# Substitutions in an antibody Fv against an actinomycete DUF4031 protein

The target was a DUF4031 domain-containing protein from Actinomycetes, possibly just one domain of it: MTVYVDNARIPARVGRHATTWSHLFADTQDELHAFAARLGLRRSWFQDPVKIGKPFKARPGSRAAENWHYDVTESKRAQAVRLGAVEVSWRDAVAIINARYQAGQGAESEMEKQA

The starting antibody Fv: VH: DVQLQESGPSLVKPSQTLSLTCSVTGDSINNYAWSWIRKFPGNRLEYMGYVDFLGSTYYNPSLKSRISITRDTSKNQYYLDLNSVTTEDTATYYCANLNLNYWGQGTLVTVSA VL: DIVLTQSPATLSVTPGNSVSLSCRASQSVYSALHWYQQKSHESPRLLIKYSSELLSGIPSRFSGSGSGTDFTLSINSVETEDFGMYFCQQRLRPLATFGGGTKLEIK

Modelled complex:
Amino acid sequence: MTVYVDNARIPARVGRHATTWSHLFADTQDELHAFAARLGLRRSWFQDPVKIGKPFKARPGSRAAENWHYDVTESKRAQAVRLGAVEVSWRDAVAIINARYQAGQGAESEMEKQA
Amino acid sequence: DVQLQESGPSLVKPSQTLSLTCSVTGDSINNYAWSWIRKFPGNRLEYMGYVDFLGSTYYNPSLKSRISITRDTSKNQYYLDLNSVTTEDTATYYCANLNLNYWGQGTLVTVSA
Amino acid sequence: DIVLTQSPATLSVTPGNSVSLSCRASQSVYSALHWYQQKSHESPRLLIKYSSELLSGIPSRFSGSGSGTDFTLSINSVETEDFGMYFCQQRLRPLATFGGGTKLEIK
Repeated sequence: MTVYVDNARIPARVGRHATTWSHLFADTQDELHAFAARLGLRRSWFQDPVKIGKPFKARPGSRAAENWHYDVTESKRAQAVRLGAVEVSWRDAVAIINARYQAGQGAESEMEKQA
Repeated sequence: DVQLQESGPSLVKPSQTLSLTCSVTGDSINNYAWSWIRKFPGNRLEYMGYVDFLGSTYYNPSLKSRISITRDTSKNQYYLDLNSVTTEDTATYYCANLNLNYWGQGTLVTVSA
Repeated sequence: DIVLTQSPATLSVTPGNSVSLSCRASQSVYSALHWYQQKSHESPRLLIKYSSELLSGIPSRFSGSGSGTDFTLSINSVETEDFGMYFCQQRLRPLATFGGGTKLEIK
């Protein structure tokens, strides 16, 4: 439903070029992957905290596991915004992911009661 | 760089379909998602819906049964069809990108017998 | 649906005086609240994004503040070119919604 790009702009080098990284994320992973492909991002650049640790892999179902994203340069960030990504501050990105995580915890609790 | 221009009839009879075209220049429509917005007499804005870069559509629930937004990438245009109009659909219609930072000039459409 | 409620509906002001326009959201939109100006016979123009980020080319007498549900657009020393409609807008969800607008008019 919605794809987001934050304003982290973490300094980095890609090859010999100075750039910044911001985070591209979404309401669902399927929407994120489709959007990222349009940007020309490779699927292998996907940062899945359950599969890739820095320094540790996140536990499935944890809040940290919800931090899946792609890193985007300033150029790709601008392109993402043109394609319809919602610009959010880093603080708001955290709040959005927290709210998504909390909603999932409520839904899982209801399903457990029914089982 | 991106410029938008609405075109279509200025007068539509009740029960007919209102059909508008947005012509996009300065960039490919495949690089953006595209919206329709209308302003009623009395200055209230209503967001009508959008079409994304994959052609998927998202509509205001108040219009869901009557609205269609489509695009033609070969003509660099996208379209609004609003079915079964009434006088309550009299408004200035705008095309815009999804982020609402590029707008067309707007076109007044009057629905009158 | 996120409902945005603007107040007052109309503000009458003498040029040179300052005003504040209010926008209240029915649920938190964090800082993702944007302000538009629409003068007669023109398309809406984005003034402020993300509650307080003034766009390039917009006069510094405009400012914005707030987060969560309560937001304010301020115009310090209103000029004659500032009269028109002002709308708040959110796009945190896939569908944008607009406030009902505030008409700024000469007193």

The site centred on target residues 81 to 99, which run from a helix through a short loop and a strand into another helix. The heavy chain met Val81 to Gly84, along with Phe35 and Arg38. The light chain followed Gly84 to Val88 and reached Asp92, Ala95 and Ile96.

All structures and outcomes here were computed, and none was tested at the bench. Numbering is sequential along each chain and follows no antibody scheme. Each step was built on, and compared with, the best design so far.

## Step 1: heavy-chain N31V

Heavy-chain N31V left predicted binding about the same and was not kept. Asn31, in CDR-H1, had only brushed target Arg82 and Leu83, and valine brushed Leu83 alone. Light-chain Arg93 gained a hydrogen bond to target Thr2 elsewhere, without evident benefit.

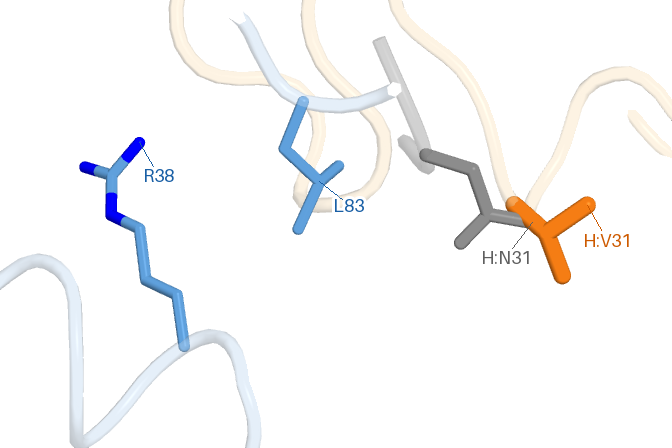
Heavy-chain N31V near target Arg38 and Leu83, with the old side chain in gray, the new one in orange and target residues in blue. Dashes in these pictures mark polar contacts in a single prediction; the text follows the consensus of the predictions, so the two can differ.

## Step 2: heavy-chain N30D

Computed binding hardly moved with heavy-chain N30D. Asn30 had lain loosely against target Arg38 and Leu83, whereas Asp30 hydrogen-bonded to Arg38 through its own backbone. An acid near an arginine might suggest a salt bridge, but none appeared, and asparagine stayed.

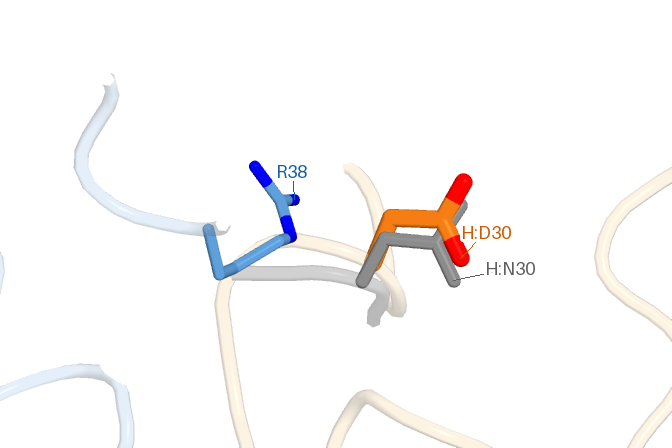
Heavy-chain N30D beside target Arg38.

## Step 3: heavy-chain Y50I

Heavy-chain Y50I was predicted to weaken binding and was dropped. Neither residue at this CDR-H2 position made a lasting contact with the target, so the contacts did not explain the loss. The tyrosine may have supported the neighbouring loops.

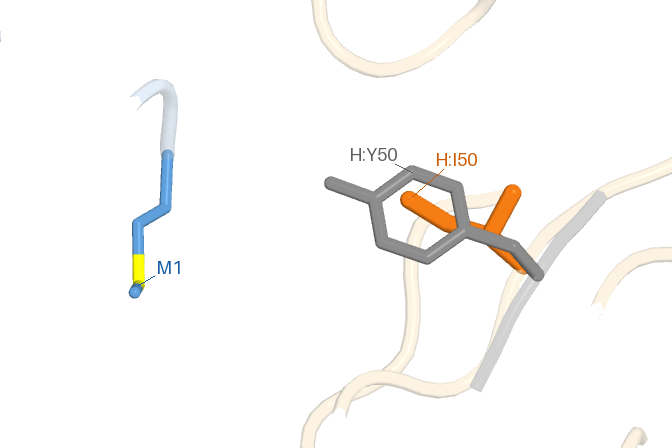
Heavy-chain Y50I with target Met1.

## Step 4: light-chain A32Y

With light-chain A32Y, computed binding fell steeply. Ala32, in CDR-L1, had just grazed target Asp92, and the tyrosine variant could not be placed reliably on the target. The large ring probably lacked room so close to the target surface. Alanine was retained.

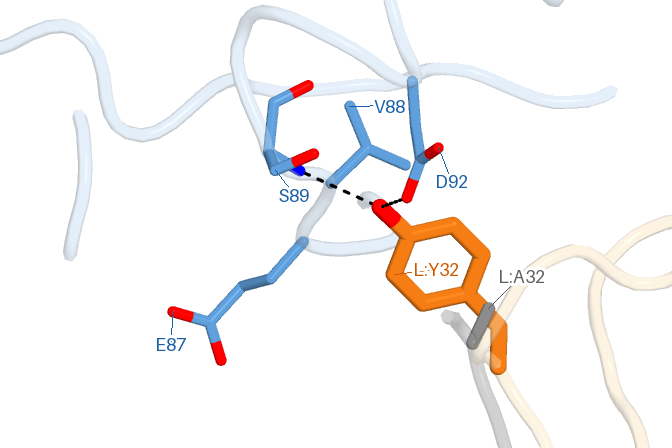
Light-chain A32Y among target Glu87, Val88, Ser89 and Asp92.

## Step 5: heavy-chain Y32G

Heavy-chain Y32G was predicted to be harmless, though it gave no gain and was not adopted. Tyr32 had rested against target Arg82, while glycine made only slight contact with Leu83. Since the whole ring could go, its packing apparently contributed little.

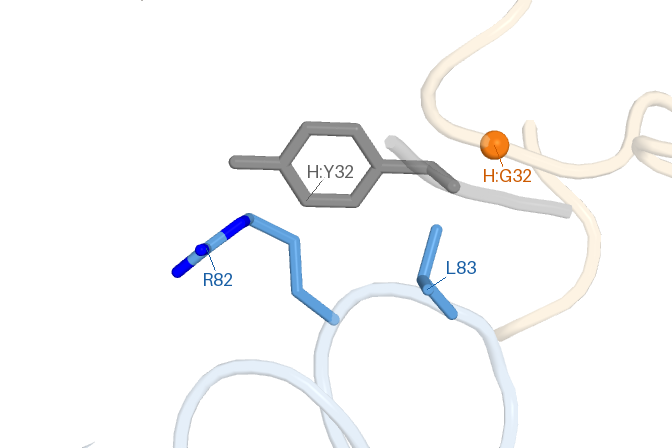
Heavy-chain Y32G near target Arg82 and Leu83.

## Step 6: heavy-chain N99I

The modelled interaction was essentially unchanged by heavy-chain N99I. Asn99, in CDR-H3, had hydrogen-bonded to the backbone of target Val81, and isoleucine lay against that residue instead. Nonpolar contact seemed to compensate for the lost bond. The starting design remained the best so far.

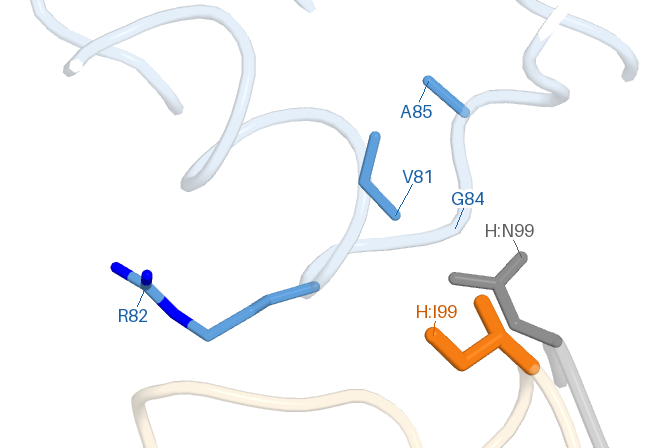
Heavy-chain N99I with target Val81, Arg82, Gly84 and Ala85.

## Step 7: heavy-chain Y32F and light-chain Y30W/R91Q

Heavy-chain Y32F with light-chain Y30W/R91Q was predicted to be very harmful, leaving no trustworthy model of the complex, and was rejected. Light-chain Tyr30 had covered target Asp92, Ala95 and Ile96. Arg91, in CDR-L3, had hydrogen-bonded to the backbone of target Gly84 and Ala85 while lying against Val86. Heavy-chain position 32 had already tolerated glycine, so suspicion fell on the bulkier tryptophan or the shorter, uncharged glutamine, though neither was isolated.

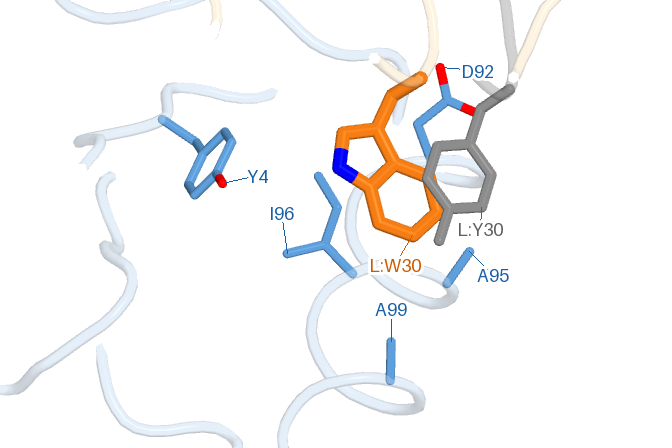
Light-chain Y30W with target Tyr4, Asp92, Ala95, Ile96 and Ala99.

## Step 8: light-chain R91G/L92Q/P94H

Light-chain R91G/L92Q/P94H badly underperformed in silico and was discarded, its placement on the target uncertain. Glycine removed the arginine that had reached the target backbone. Polar glutamine replaced a leucine that had nestled against target Ile96, and histidine replaced a proline that had skimmed Met1 and Thr2. Any of these could have unsettled CDR-L3.

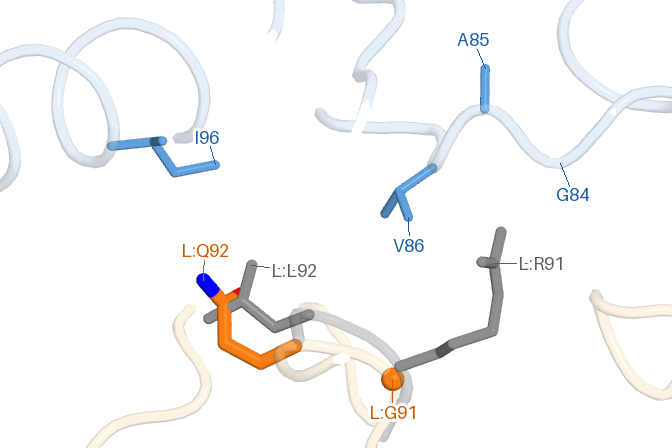
Light-chain L92Q and R91G laid onto the earlier design's pose, with target Gly84, Ala85, Val86 and Ile96.

## Step 9: heavy-chain Y32S and light-chain S31D/L92N

Predicted binding dropped sharply with heavy-chain Y32S and light-chain S31D/L92N, and the set was abandoned. No convincing complex emerged. The backbone of light-chain Ser31 had hydrogen-bonded to target Asp92, so aspartate here risked bringing two negative charges together. Asn92 offered a polar group where leucine had met target Ile96, and Ser32 gave up the ring beside Arg82. Their separate effects were unknown.

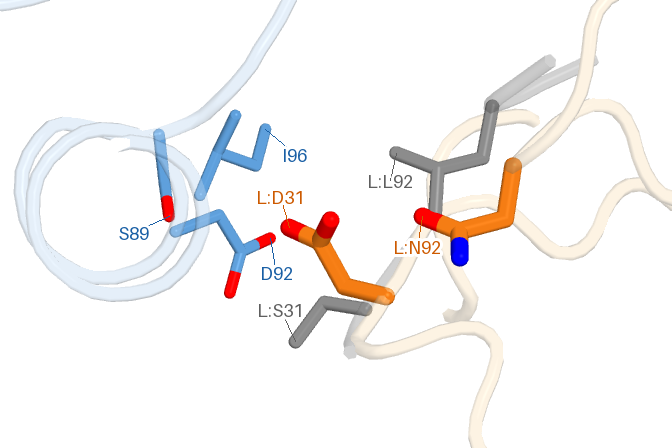
Light-chain L92N and S31D laid onto the earlier design's pose, with target Ser89, Asp92 and Ile96.

## Step 10: light-chain A32Y/R91F/R93Q

The modelled interaction became far weaker with light-chain A32Y/R91F/R93Q, which gave no dependable arrangement and was not kept. A32Y had done as much alone in step 4 and may have been enough here. In addition, phenylalanine could not reproduce the hydrogen bonds of Arg91, while Arg93 had made only marginal contact with target Thr2 and Tyr4.

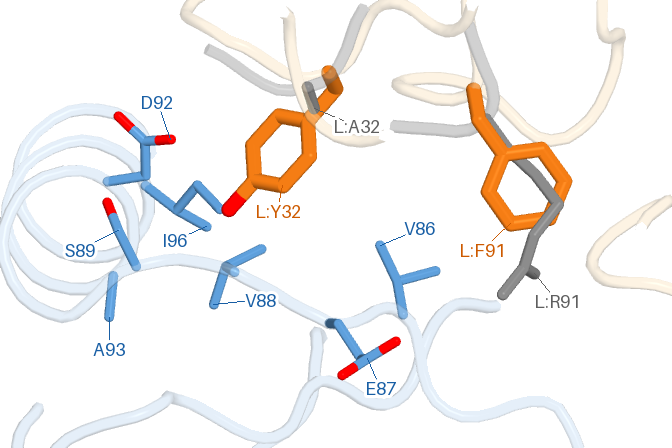
Light-chain A32Y and R91F laid onto the earlier design's pose, with target Val86 to Ser89, Asp92 and Ile96.

## Step 11: heavy-chain L98I

Heavy-chain L98I was predicted to strengthen binding and gave the new best design so far. Leu98, in CDR-H3, had sat against target Gly84, whereas isoleucine touched Arg82 and Gly84 only lightly. The contacts therefore did not account for the gain. Branching closer to the backbone may have favoured a suitable loop shape.

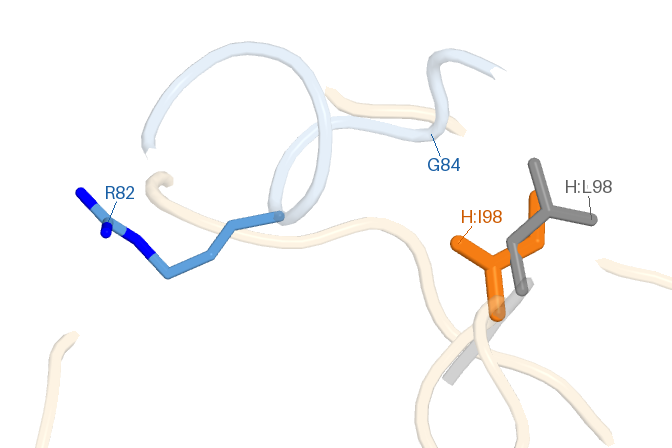
Heavy-chain L98I near target Arg82 and Gly84.

## Step 12: light-chain R91Y

Computed binding went down with light-chain R91Y, so arginine stayed. Tyrosine settled against target Val86 but lost the hydrogen bonds to the backbone of Gly84 and Ala85. This lone substitution suggested that nonpolar contact could not replace the arginine, whose long side chain carries several donors suited to exposed backbone carbonyls.

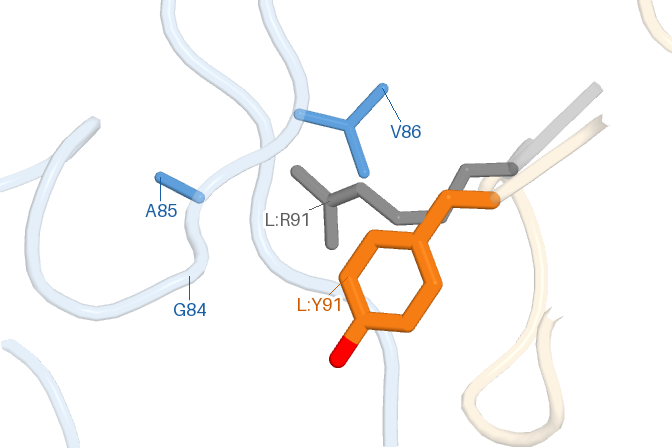
Light-chain R91Y with target Gly84, Ala85 and Val86.

## Step 13: heavy-chain F53Y and light-chain Y50R/R91K

Heavy-chain F53Y with light-chain Y50R/R91K underperformed in silico and was set aside. In CDR-H2, Tyr53 kept the phenylalanine's contacts with target Arg38 and Leu83 but lost Phe35. In CDR-L2, Arg50 stayed against target Glu87, exchanging the tyrosine's hydrogen bond to its backbone for a salt bridge. Lys91 merely grazed Val86 and made neither of the arginine's hydrogen bonds. Positive charge alone thus seemed insufficient at position 91, although the other substitutions may have shared the blame.

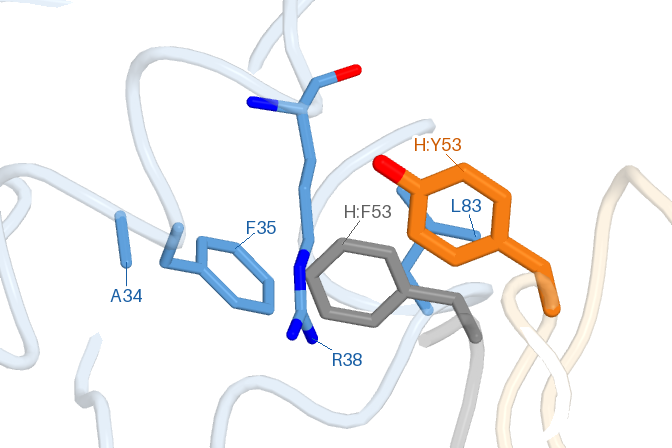
Heavy-chain F53Y with target Ala34, Phe35, Arg38 and Leu83.

## Step 14: light-chain Y30R/Y50R/R91L

Light-chain Y30R/Y50R/R91L was predicted to weaken binding severely and was rejected, with no reliable complex to inspect. Arginines near target Asp92 and Glu87 might look complementary, but they replaced rings that had lain against the target helix and strand. Leucine at 91 also had no side-chain donors for Gly84 and Ala85. The losses could not be apportioned.

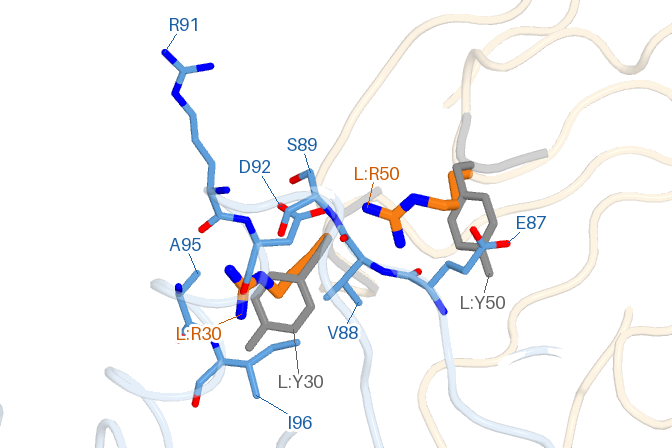
Light-chain Y50R and Y30R laid onto the earlier design's pose, with target Glu87, Val88, Asp92, Ala95 and Ile96.

## Step 15: heavy-chain F53N

The modelled interaction got stronger with heavy-chain F53N, which was carried forward alongside L98I. Phe53 had leaned on target Phe35, Arg38 and Leu83. Asparagine gave up Phe35, kept Leu83 and hydrogen-bonded to Arg38. Heavy-chain Asp52 also came to rest against Arg38, and light-chain Pro94 against target Met1. The smaller, polar residue probably suited the arginine better and let neighbouring residues close in.

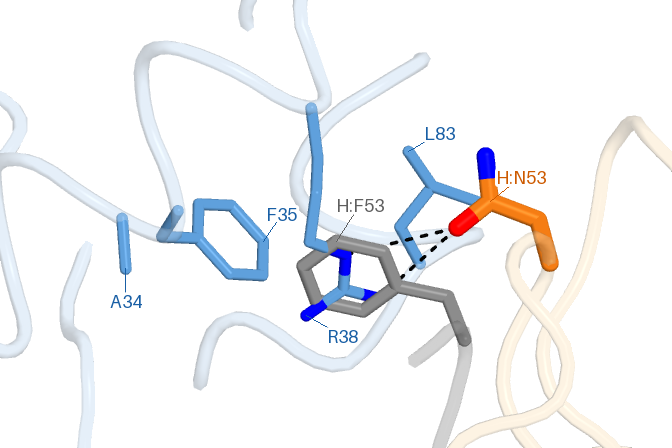
Heavy-chain F53N with target Ala34, Phe35, Arg38 and Leu83.

## Step 16: heavy-chain N31R and light-chain A32V/Y50W

Heavy-chain N31R with light-chain A32V/Y50W outperformed the best design so far in silico, and all three were kept. Where Asn31 had brushed the target, Arg31 hydrogen-bonded through its backbone to Arg82, despite bringing like charges close. Light-chain Ala32 had no lasting contact by this stage, while valine lightly touched target Val86, Glu87, Val88 and Asp92, perhaps filling a space too small for tyrosine. Trp50 preserved both the tyrosine's packing against Glu87 and its hydrogen bond to that residue's backbone. No single substitution could be credited.

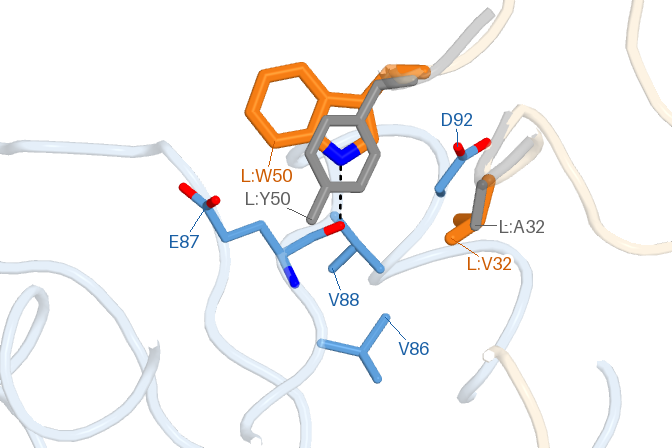
Light-chain Y50W and A32V with target Val86, Glu87, Val88 and Asp92.

## The resulting design

The best design overall carried heavy-chain N31R/F53N/L98I and light-chain A32V/Y50W: VH: DVQLQESGPSLVKPSQTLSLTCSVTGDSINRYAWSWIRKFPGNRLEYMGYVDNLGSTYYNPSLKSRISITRDTSKNQYYLDLNSVTTEDTATYYCANINLNYWGQGTLVTVSA VL: DIVLTQSPATLSVTPGNSVSLSCRASQSVYSVLHWYQQKSHESPRLLIKWSSELLSGIPSRFSGSGSGTDFTLSINSVETEDFGMYFCQQRLRPLATFGGGTKLEIK

Its predicted binding was far better than that of the start, and its interface was modelled with confidence. Heavy-chain Asp52 formed a salt bridge with target Arg38, and Ala33 made a backbone-to-backbone hydrogen bond with Arg82. Light-chain Arg91 still bonded to the Gly84 backbone. The backbone of light-chain Leu92 now bonded to target Thr2, while Arg93 hydrogen-bonded to Tyr4 and formed a salt bridge with Asp27.

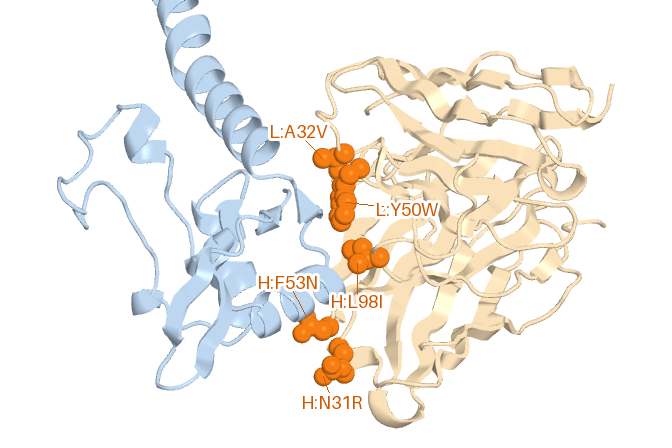
The whole final complex, with the target in pale blue, the binder in pale orange and side chains that differ from the start as orange spheres.

## What this target wants from a binder

On the light chain, the predictions favoured arginine at 91, donating to the target backbone at Gly84. Every variant that replaced it did worse, although only tyrosine was tested alone. They also favoured an aromatic hydrogen-bond donor at 50 against Glu87, and a small residue, alanine or valine, at 32. Tyr30 against the Asp92 to Ile96 helix and Leu92 looked worth preserving, but were only changed in combinations.

On the heavy chain, the predictions favoured a small polar residue at 53, joining Asp52 around target Arg38, along with isoleucine at 98 and tyrosine at 50. Positions 30, 31, 32 and 99 tolerated the single substitutions tried.

The clearest things to avoid were tyrosine at light-chain 32 and loss of light-chain Arg91. With less certainty, the predictions also argued against an acid at light-chain 31 beside target Asp92, polar residues at light-chain 92, and trading the light-chain interface rings for arginines.